Designing a minibinder for a rubrerythrin diiron-binding domain

The target is a rubrerythrin diiron-binding domain-containing protein from Candidatus Thorarchaeota. Its site spans the amino terminus and two helical stretches, mixing hydrophobic and charged side chains. Every structure and outcome here is a computer's prediction, with no experiment behind it.

Target sequence: MNLGTTGAIFTFALEREAKIGSFYSKYTELISNSSLRDAFELLMKEHEKRTRLLNRFRRENVTEMILEPIHDFDSEPFDIEITTPDTPDDSSLQENAIRIEESSQSFFMKASEKTTFLPEVSDEFKRLSTKAEKHISLLKSIS

The starting binder, 64 residues: SPKFTDEEINAAVAIAMAYRNGRIDPLPDALLAAFKEMTNEDLTAFFKRFFVAQEAQEEAERRQ

In silico complex, binder last:
């Protein structure tokens, strides 16, 4: 699906966040490695912060969200798909979290590139992409 | 939870499309007030339907 307005970008971002929140809510307590569980708790809090920020920016910019067309931003590569067994181990949960954060990094980088006409919005998307890079590094550092 | 009915959201979308298309200007005060009262769920419904309406219009224009 083509994300044809800034409002569509924010709405899809919030749909992504809902799936991310469901993942961390479902699996964090199943993790046995304490460092990985602490990382998941942090990432759940970061997800909640992103959700509040995305809702705030969309609300504060509604008029601008409906006017400027956006081209060549297909949502399909950024859909959240989580494939875990009923009783996943720490390694599979860590791999899924890394994939989620890699997807977020790519999505927010593209969202930043597509919204340069709204500099505050674009800068915030870039900041979110940079944070996702740090989250990937955190997750990869845990053994 | 939503505060606006489907009918009210659809009406808001129609007005916003008219504004985007230059058929009305400025955006009516009633719609601006509605945006302030919309919950996050109402805004999501609004933007999803606005995007669908925009895509349908662009597709119709390509066929002409």
């Amino acid at each position: 699906m083509n994300l044809g307005t800034t409002g569509a970008i924010f709405t899809f971002a919030l749909e992504r966040e809902a799936k991310i929140g469901s993942f961390y809510s479902k699996y964090t307590e199943l993790i046995s490695n304490s460092s990985l569980r602490d990382a998941f708790e942090l990432l759940m809090k970061e997800h909640e912060k992103r959700t509040r920020l995305l809702n705030r920016f969309r609300r504060e910019n509604v008029t601008e969200m409906i006017l400027e067309p956006i081209h060549d931003f297909d949502s399909e590569p950024f859909d959240i798909e989580i494939t875990t067994p009923d009783t996943p181990d720490d390694s599979s949960l860590q791999e899924n979290a890394i994939r989620i954060e890699e997807s977020s990094q790519s999505f927010f980088m593209k969202a930043s590139e597509k919204t340069t006409f709204l500099p505050e919005v674009s800068d915030e998307f870039k900041r979110l992409s940079t944070k996702a890079e740090k989250h990937i590094s955190l997750l990869k550092s845990i053994s | 939870s939503p505060k606006f009915t489907d009918e009210e959201i659809n009406a808001a979308v129609a007005i916003a499309m008219a504004y985007r298309n230059g058929r009305i200007d400025p955006l009516p005060d009633a719609l601006l007030a509605a945006f302030k009262e919309m919950t996050n769920e109402d805004l999501t419904a609004f933007f999803k339907r606005f995007f669908v309406a925009q895509e349908a219009q662009e597709e119709a224009e390509r066929r002409q």

Each candidate mutates the parent sequence, the best binder so far. Mutated residues are the binder's, and the partners they touch are the target's.

In helix 1, Y19 rests against the target's T63, I66 and L67. True or false: Y19->R binds less tightly than the parent sequence? False; tighter binding is predicted. Arginine keeps L67 and forms a salt bridge with E68, which may outweigh the lost packing and the loss of binder R20's hydrogen bonds to the I66 and L67 backbone. The mutation is carried forward.

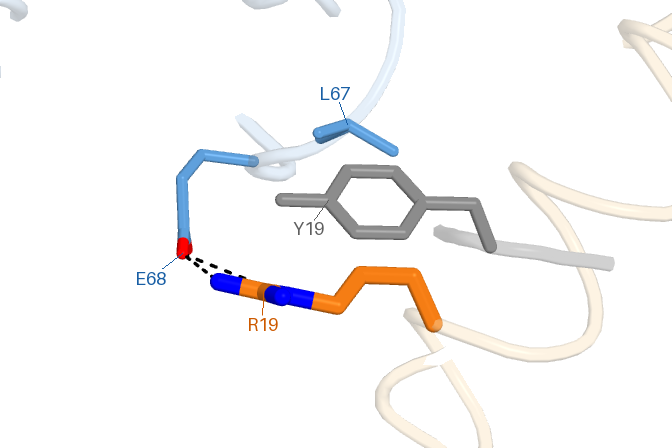
Y19->R near the target's L67 and E68, with the old side chain gray, the new one orange and target residues blue. Throughout, dashed lines are the polar contacts of just the one model drawn; the text counts only contacts that most of the models share.

N40, in helix 3, touches the target's N55 and hydrogen-bonds to R58 and R59. Does N40->D hurt binding? No, predicted binding is essentially unchanged. The similarly shaped aspartate keeps these partners, turning the R59 hydrogen bond into a salt bridge. The parent sequence stays.

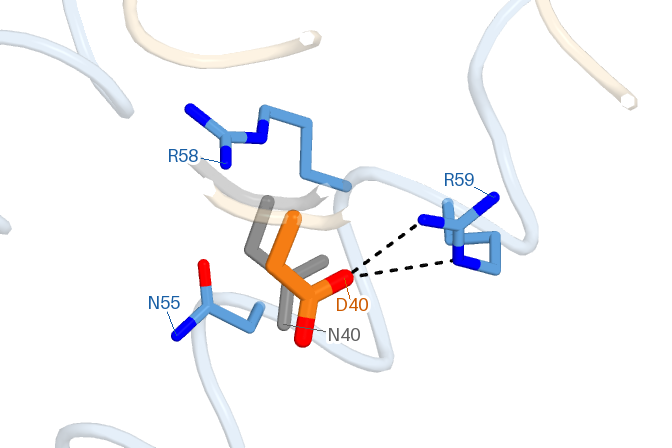
N40->D beside the target's N55, R58 and R59.

R20 now hydrogen-bonds to the target's G4 backbone and touches P69, while loop residue T39 grazes R59. What is the effect of R20->M with T39->W? Strongly negative, in the prediction. No reliable complex emerges. Methionine cannot make arginine's hydrogen bond and tryptophan adds bulk, but either could be responsible.

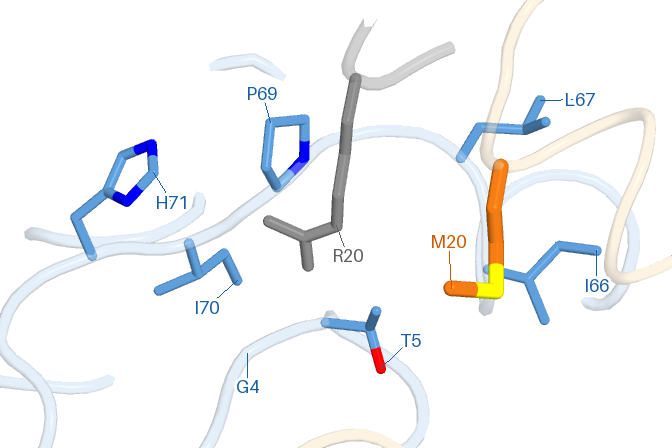
R20->M, overlaid on the parent's pose, near the target's G4, I66, L67 and P69.

F35, in helix 2, lies against the target's V62, and L43, in helix 3, brushes R58, R59 and V62. Could you tell me whether F35->L with L43->A improves affinity? No, computed affinity drops. The binder shifts: L35 keeps V62 and A43 meets T11, but binder M38 loses its backbone hydrogen bond to R59. The smaller side chains may together seat the binder less well.

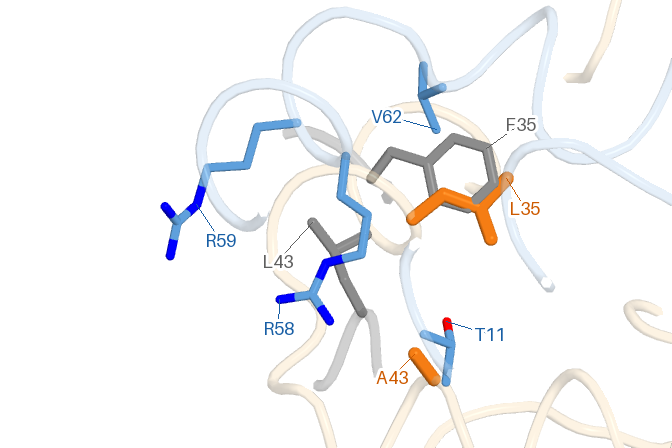
F35->L and L43->A with the target's T11, R58, R59 and V62.

Loop residue L27 nestles against the target's T63, I66 and L67. Would one anticipate weaker binding from L27->H? Yes, much weaker binding is predicted, and the binder finds no convincing placement. A polar ring probably suits this largely hydrophobic patch poorly.

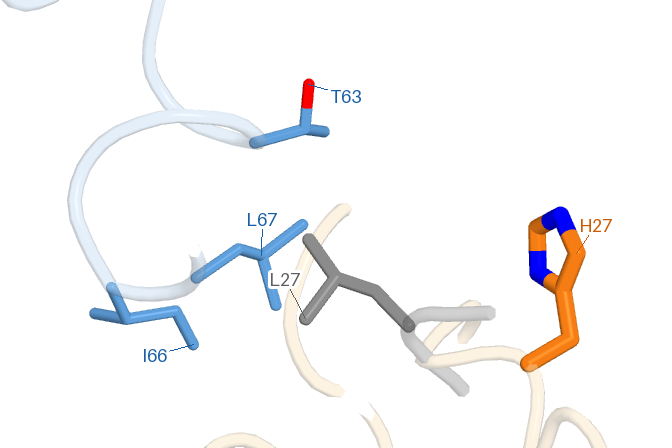
L27->H beside the target's T63, I66 and L67.

Return to N40, beside the target's N55, R58 and R59. Is N40->Q worth synthesizing for tighter binding? No, it is predicted to bind far worse, with no dependable pose. Glutamine has the same amide one carbon farther out, suggesting that length matters here.

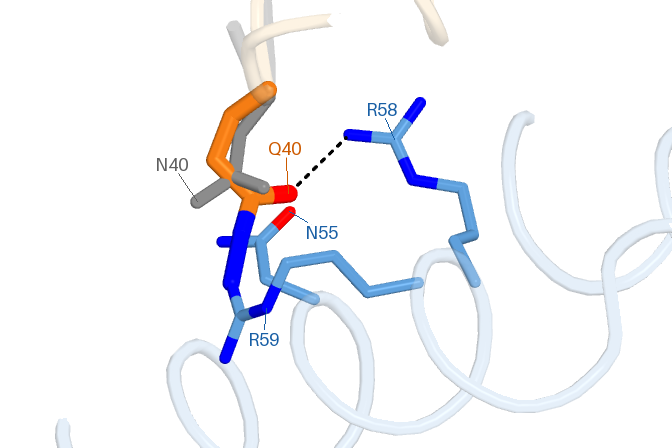
N40->Q with the target's N55, R58 and R59.

F51, in helix 3, covers the target's M1, N2 and A8. True or false: F51->Y weakens binding? False; modelled binding is roughly equal. Tyrosine keeps M1 and A8 and hydrogen-bonds to the N2 backbone, apparently for little net gain. It is not kept.

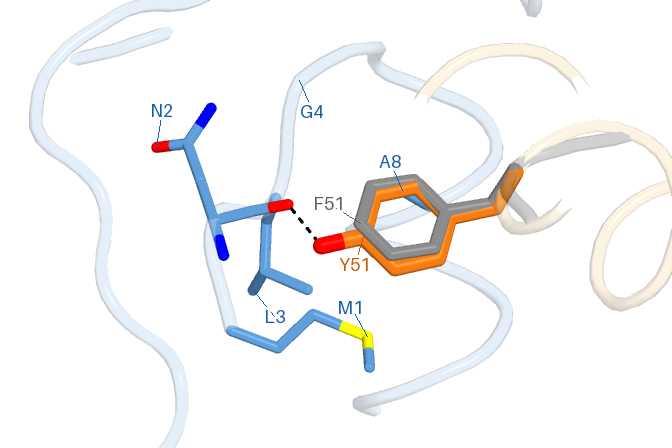
F51->Y near the target's M1, N2 and A8.

N40 hydrogen-bonds to the target's R58 and R59, which L43 only skims, along with V62. Does N40->D with L43->F hurt binding? Yes, it is predicted to. D40 forms its salt bridge and F43 presses on R59 and V62. Since N40->D alone is neutral, phenylalanine is the likelier cause, though the added contacts do not explain the loss.

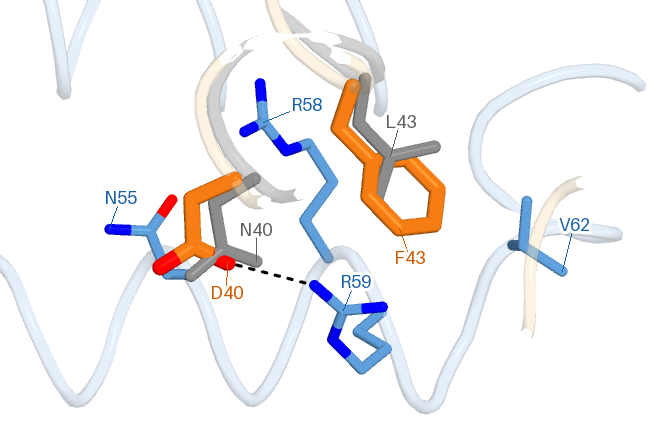
N40->D and L43->F with the target's N55, R58, R59 and V62.

The backbone of loop residue M38 hydrogen-bonds to the target's R59, and T44, in helix 3, to R58. What is the effect of M38->D with T44->E? Sharply negative, as computed, leaving no trustworthy pose. Acids near arginines sound attractive, but either could disturb the local geometry.

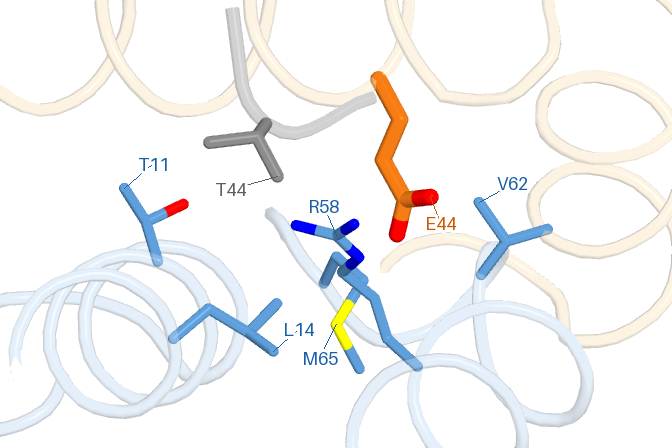
T44->E, overlaid on the parent's pose, near the target's T11, R58 and V62.

Consider F51 again, over the target's M1, N2 and A8. Can you tell me whether F51->N improves affinity? Yes, predicted affinity improves. Asparagine keeps A8 and hydrogen-bonds to the backbone of N2 and G4, and binder Q54 also bonds to G4. A small amide seems to suit this exposed backbone better than either ring. The mutation joins the parent sequence, although R19's salt bridge with E68 disappears.

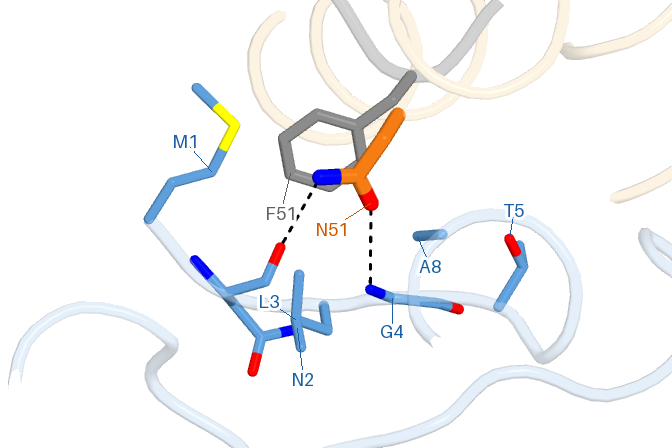
F51->N near the target's M1, N2, G4 and A8.

Q54, in helix 3, now hydrogen-bonds to the target's G4 backbone. Would one anticipate Q54->H to bind less well? Yes, weaker binding is expected. Histidine merely grazes T5, and binder N51 also loses its bond to G4, suggesting that the two amides work together.

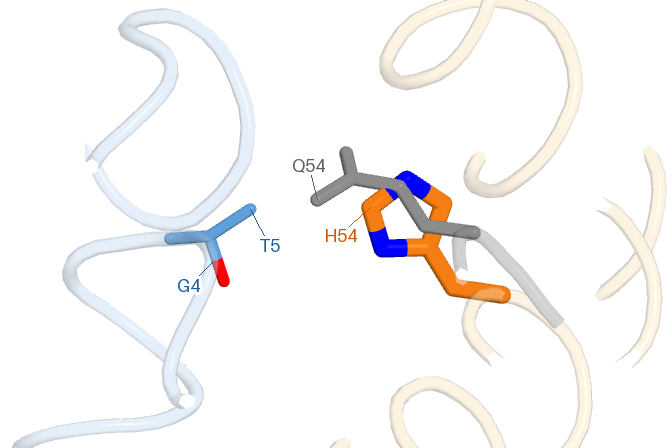
Q54->H beside the target's G4 and T5.

In this newer parent sequence, N40 still meets the target's N55, R58 and R59. Is N40->D worth making here? Probably not; predicted binding looks unchanged. The R59 salt bridge returns, perhaps worth little more than the hydrogen bond it replaces. N40 stays.

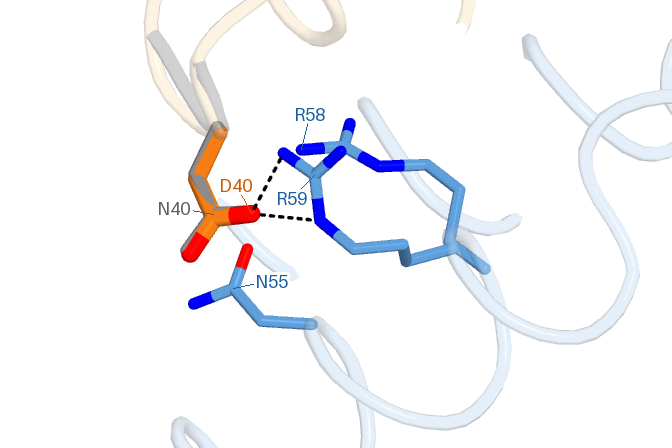
N40->D among the target's N55, R58 and R59.

Stay with N40 and those same three partners. True or false: N40->Y binds less tightly? True, far less tightly in the prediction, with no credible docking. As with glutamine, the side chain is probably too large for this spot.

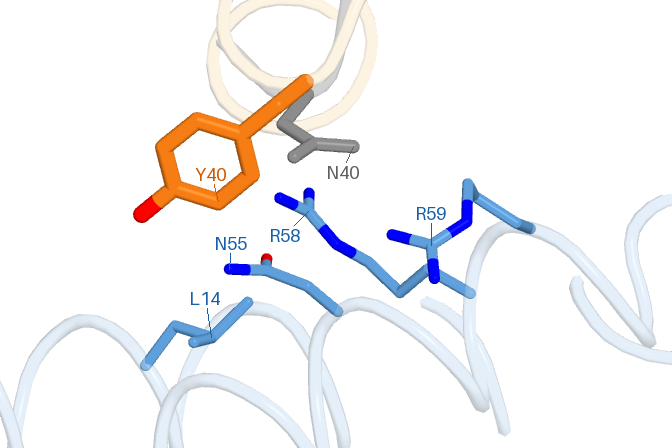
N40->Y with the target's L14, N55, R58 and R59.

F35 still leans on the target's V62. Does F35->E hurt binding? Yes, modelled binding suffers. Glutamate touches V62 and hydrogen-bonds to its backbone, but binder L27 loses I66 and L67. A charge may be a poor substitute for hydrophobic support here.

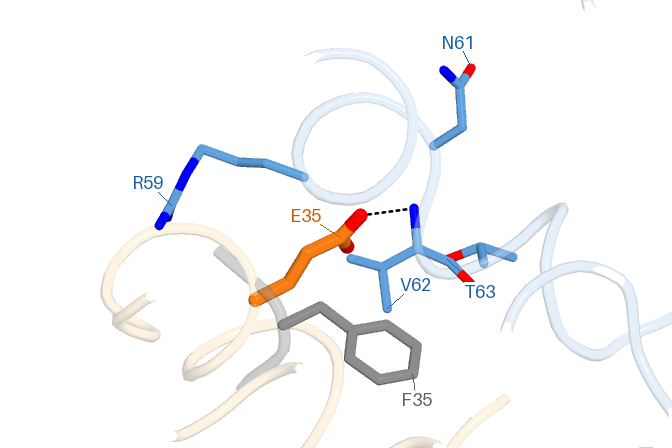
F35->E near the target's R59, V62 and T63.

M38 reaches the target's R59 through its backbone alone. What is the effect of M38->I? Strongly negative, by prediction, with no reliable pose. The contacts do not explain this, though a branched side chain might reshape the binder's loop.

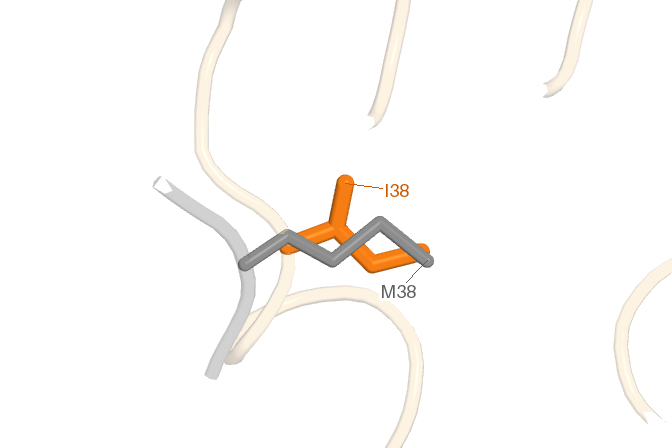
M38->I overlaid on the parent's pose, with no target residue close enough to draw.

N40 hydrogen-bonds to the target's R58 and R59, while binder E55, in helix 3, scarcely reaches M1 and N2. Could you tell me whether N40->D with E55->L improves affinity? Yes, computed affinity rises. D40 bridges to R59, L55 settles against N2, and binder L43 gains contact with R59. Because N40->D alone is neutral, leucine's packing probably supplies the gain, though it is never tried separately. Both mutations are kept.

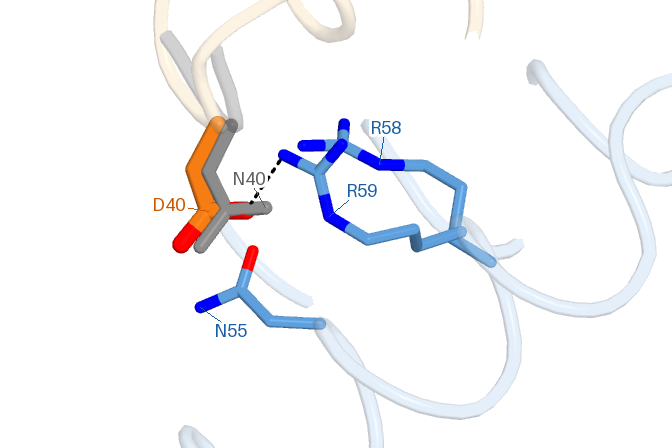
N40->D next to the target's N55, R58 and R59.

F47, in helix 3, spans the target's G7, R58, V62, M65 and I66. Would one anticipate weaker binding from F47->M? Yes, that is the prediction. Methionine keeps G7, M65 and I66 but loses R58 and V62, so the broad ring probably fills this space better.

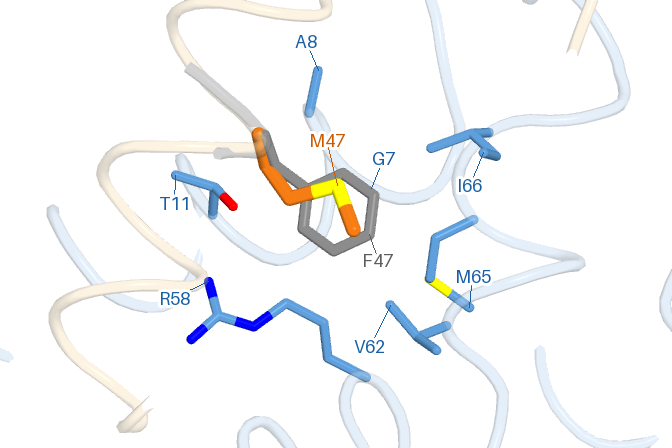
F47->M among the target's G7, R58, V62, M65 and I66.

The best design carries Y19->R, N40->D, F51->N and E55->L. It has a confidently modelled interface and is predicted to bind far better than the start.

Final sequence: SPKFTDEEINAAVAIAMARRNGRIDPLPDALLAAFKEMTDEDLTAFFKRFNVAQLAQEEAERRQ

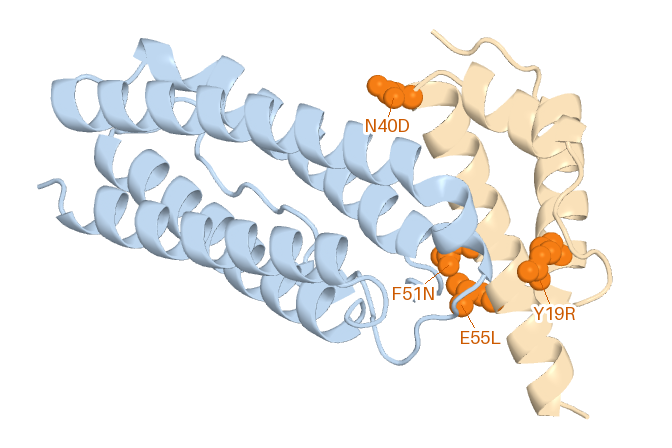
The final complex, target pale blue and binder pale orange, with mutated side chains as orange spheres.

What does this target want? The predictions favor a hydrophobic center, with binder F47 spanning G7, V62, M65 and I66, supported by F35 and L43 and flanked by L27. At the target's amino terminus, they favor amides at binder positions 51 and 54 to bond with the backbone, and probably leucine at 55. Near the target's R58 and R59, position 40 needs a short asparagine or aspartate, with M38 and T44 retained. Binder K48 pairs with the target's E15, and arginine is preferred to tyrosine at 19, even though its salt bridge does not persist.

The predictions discourage larger residues at 40, histidine at 27 or 54, glutamate at 35, isoleucine at 38, methionine at 47 and probably phenylalanine at 43.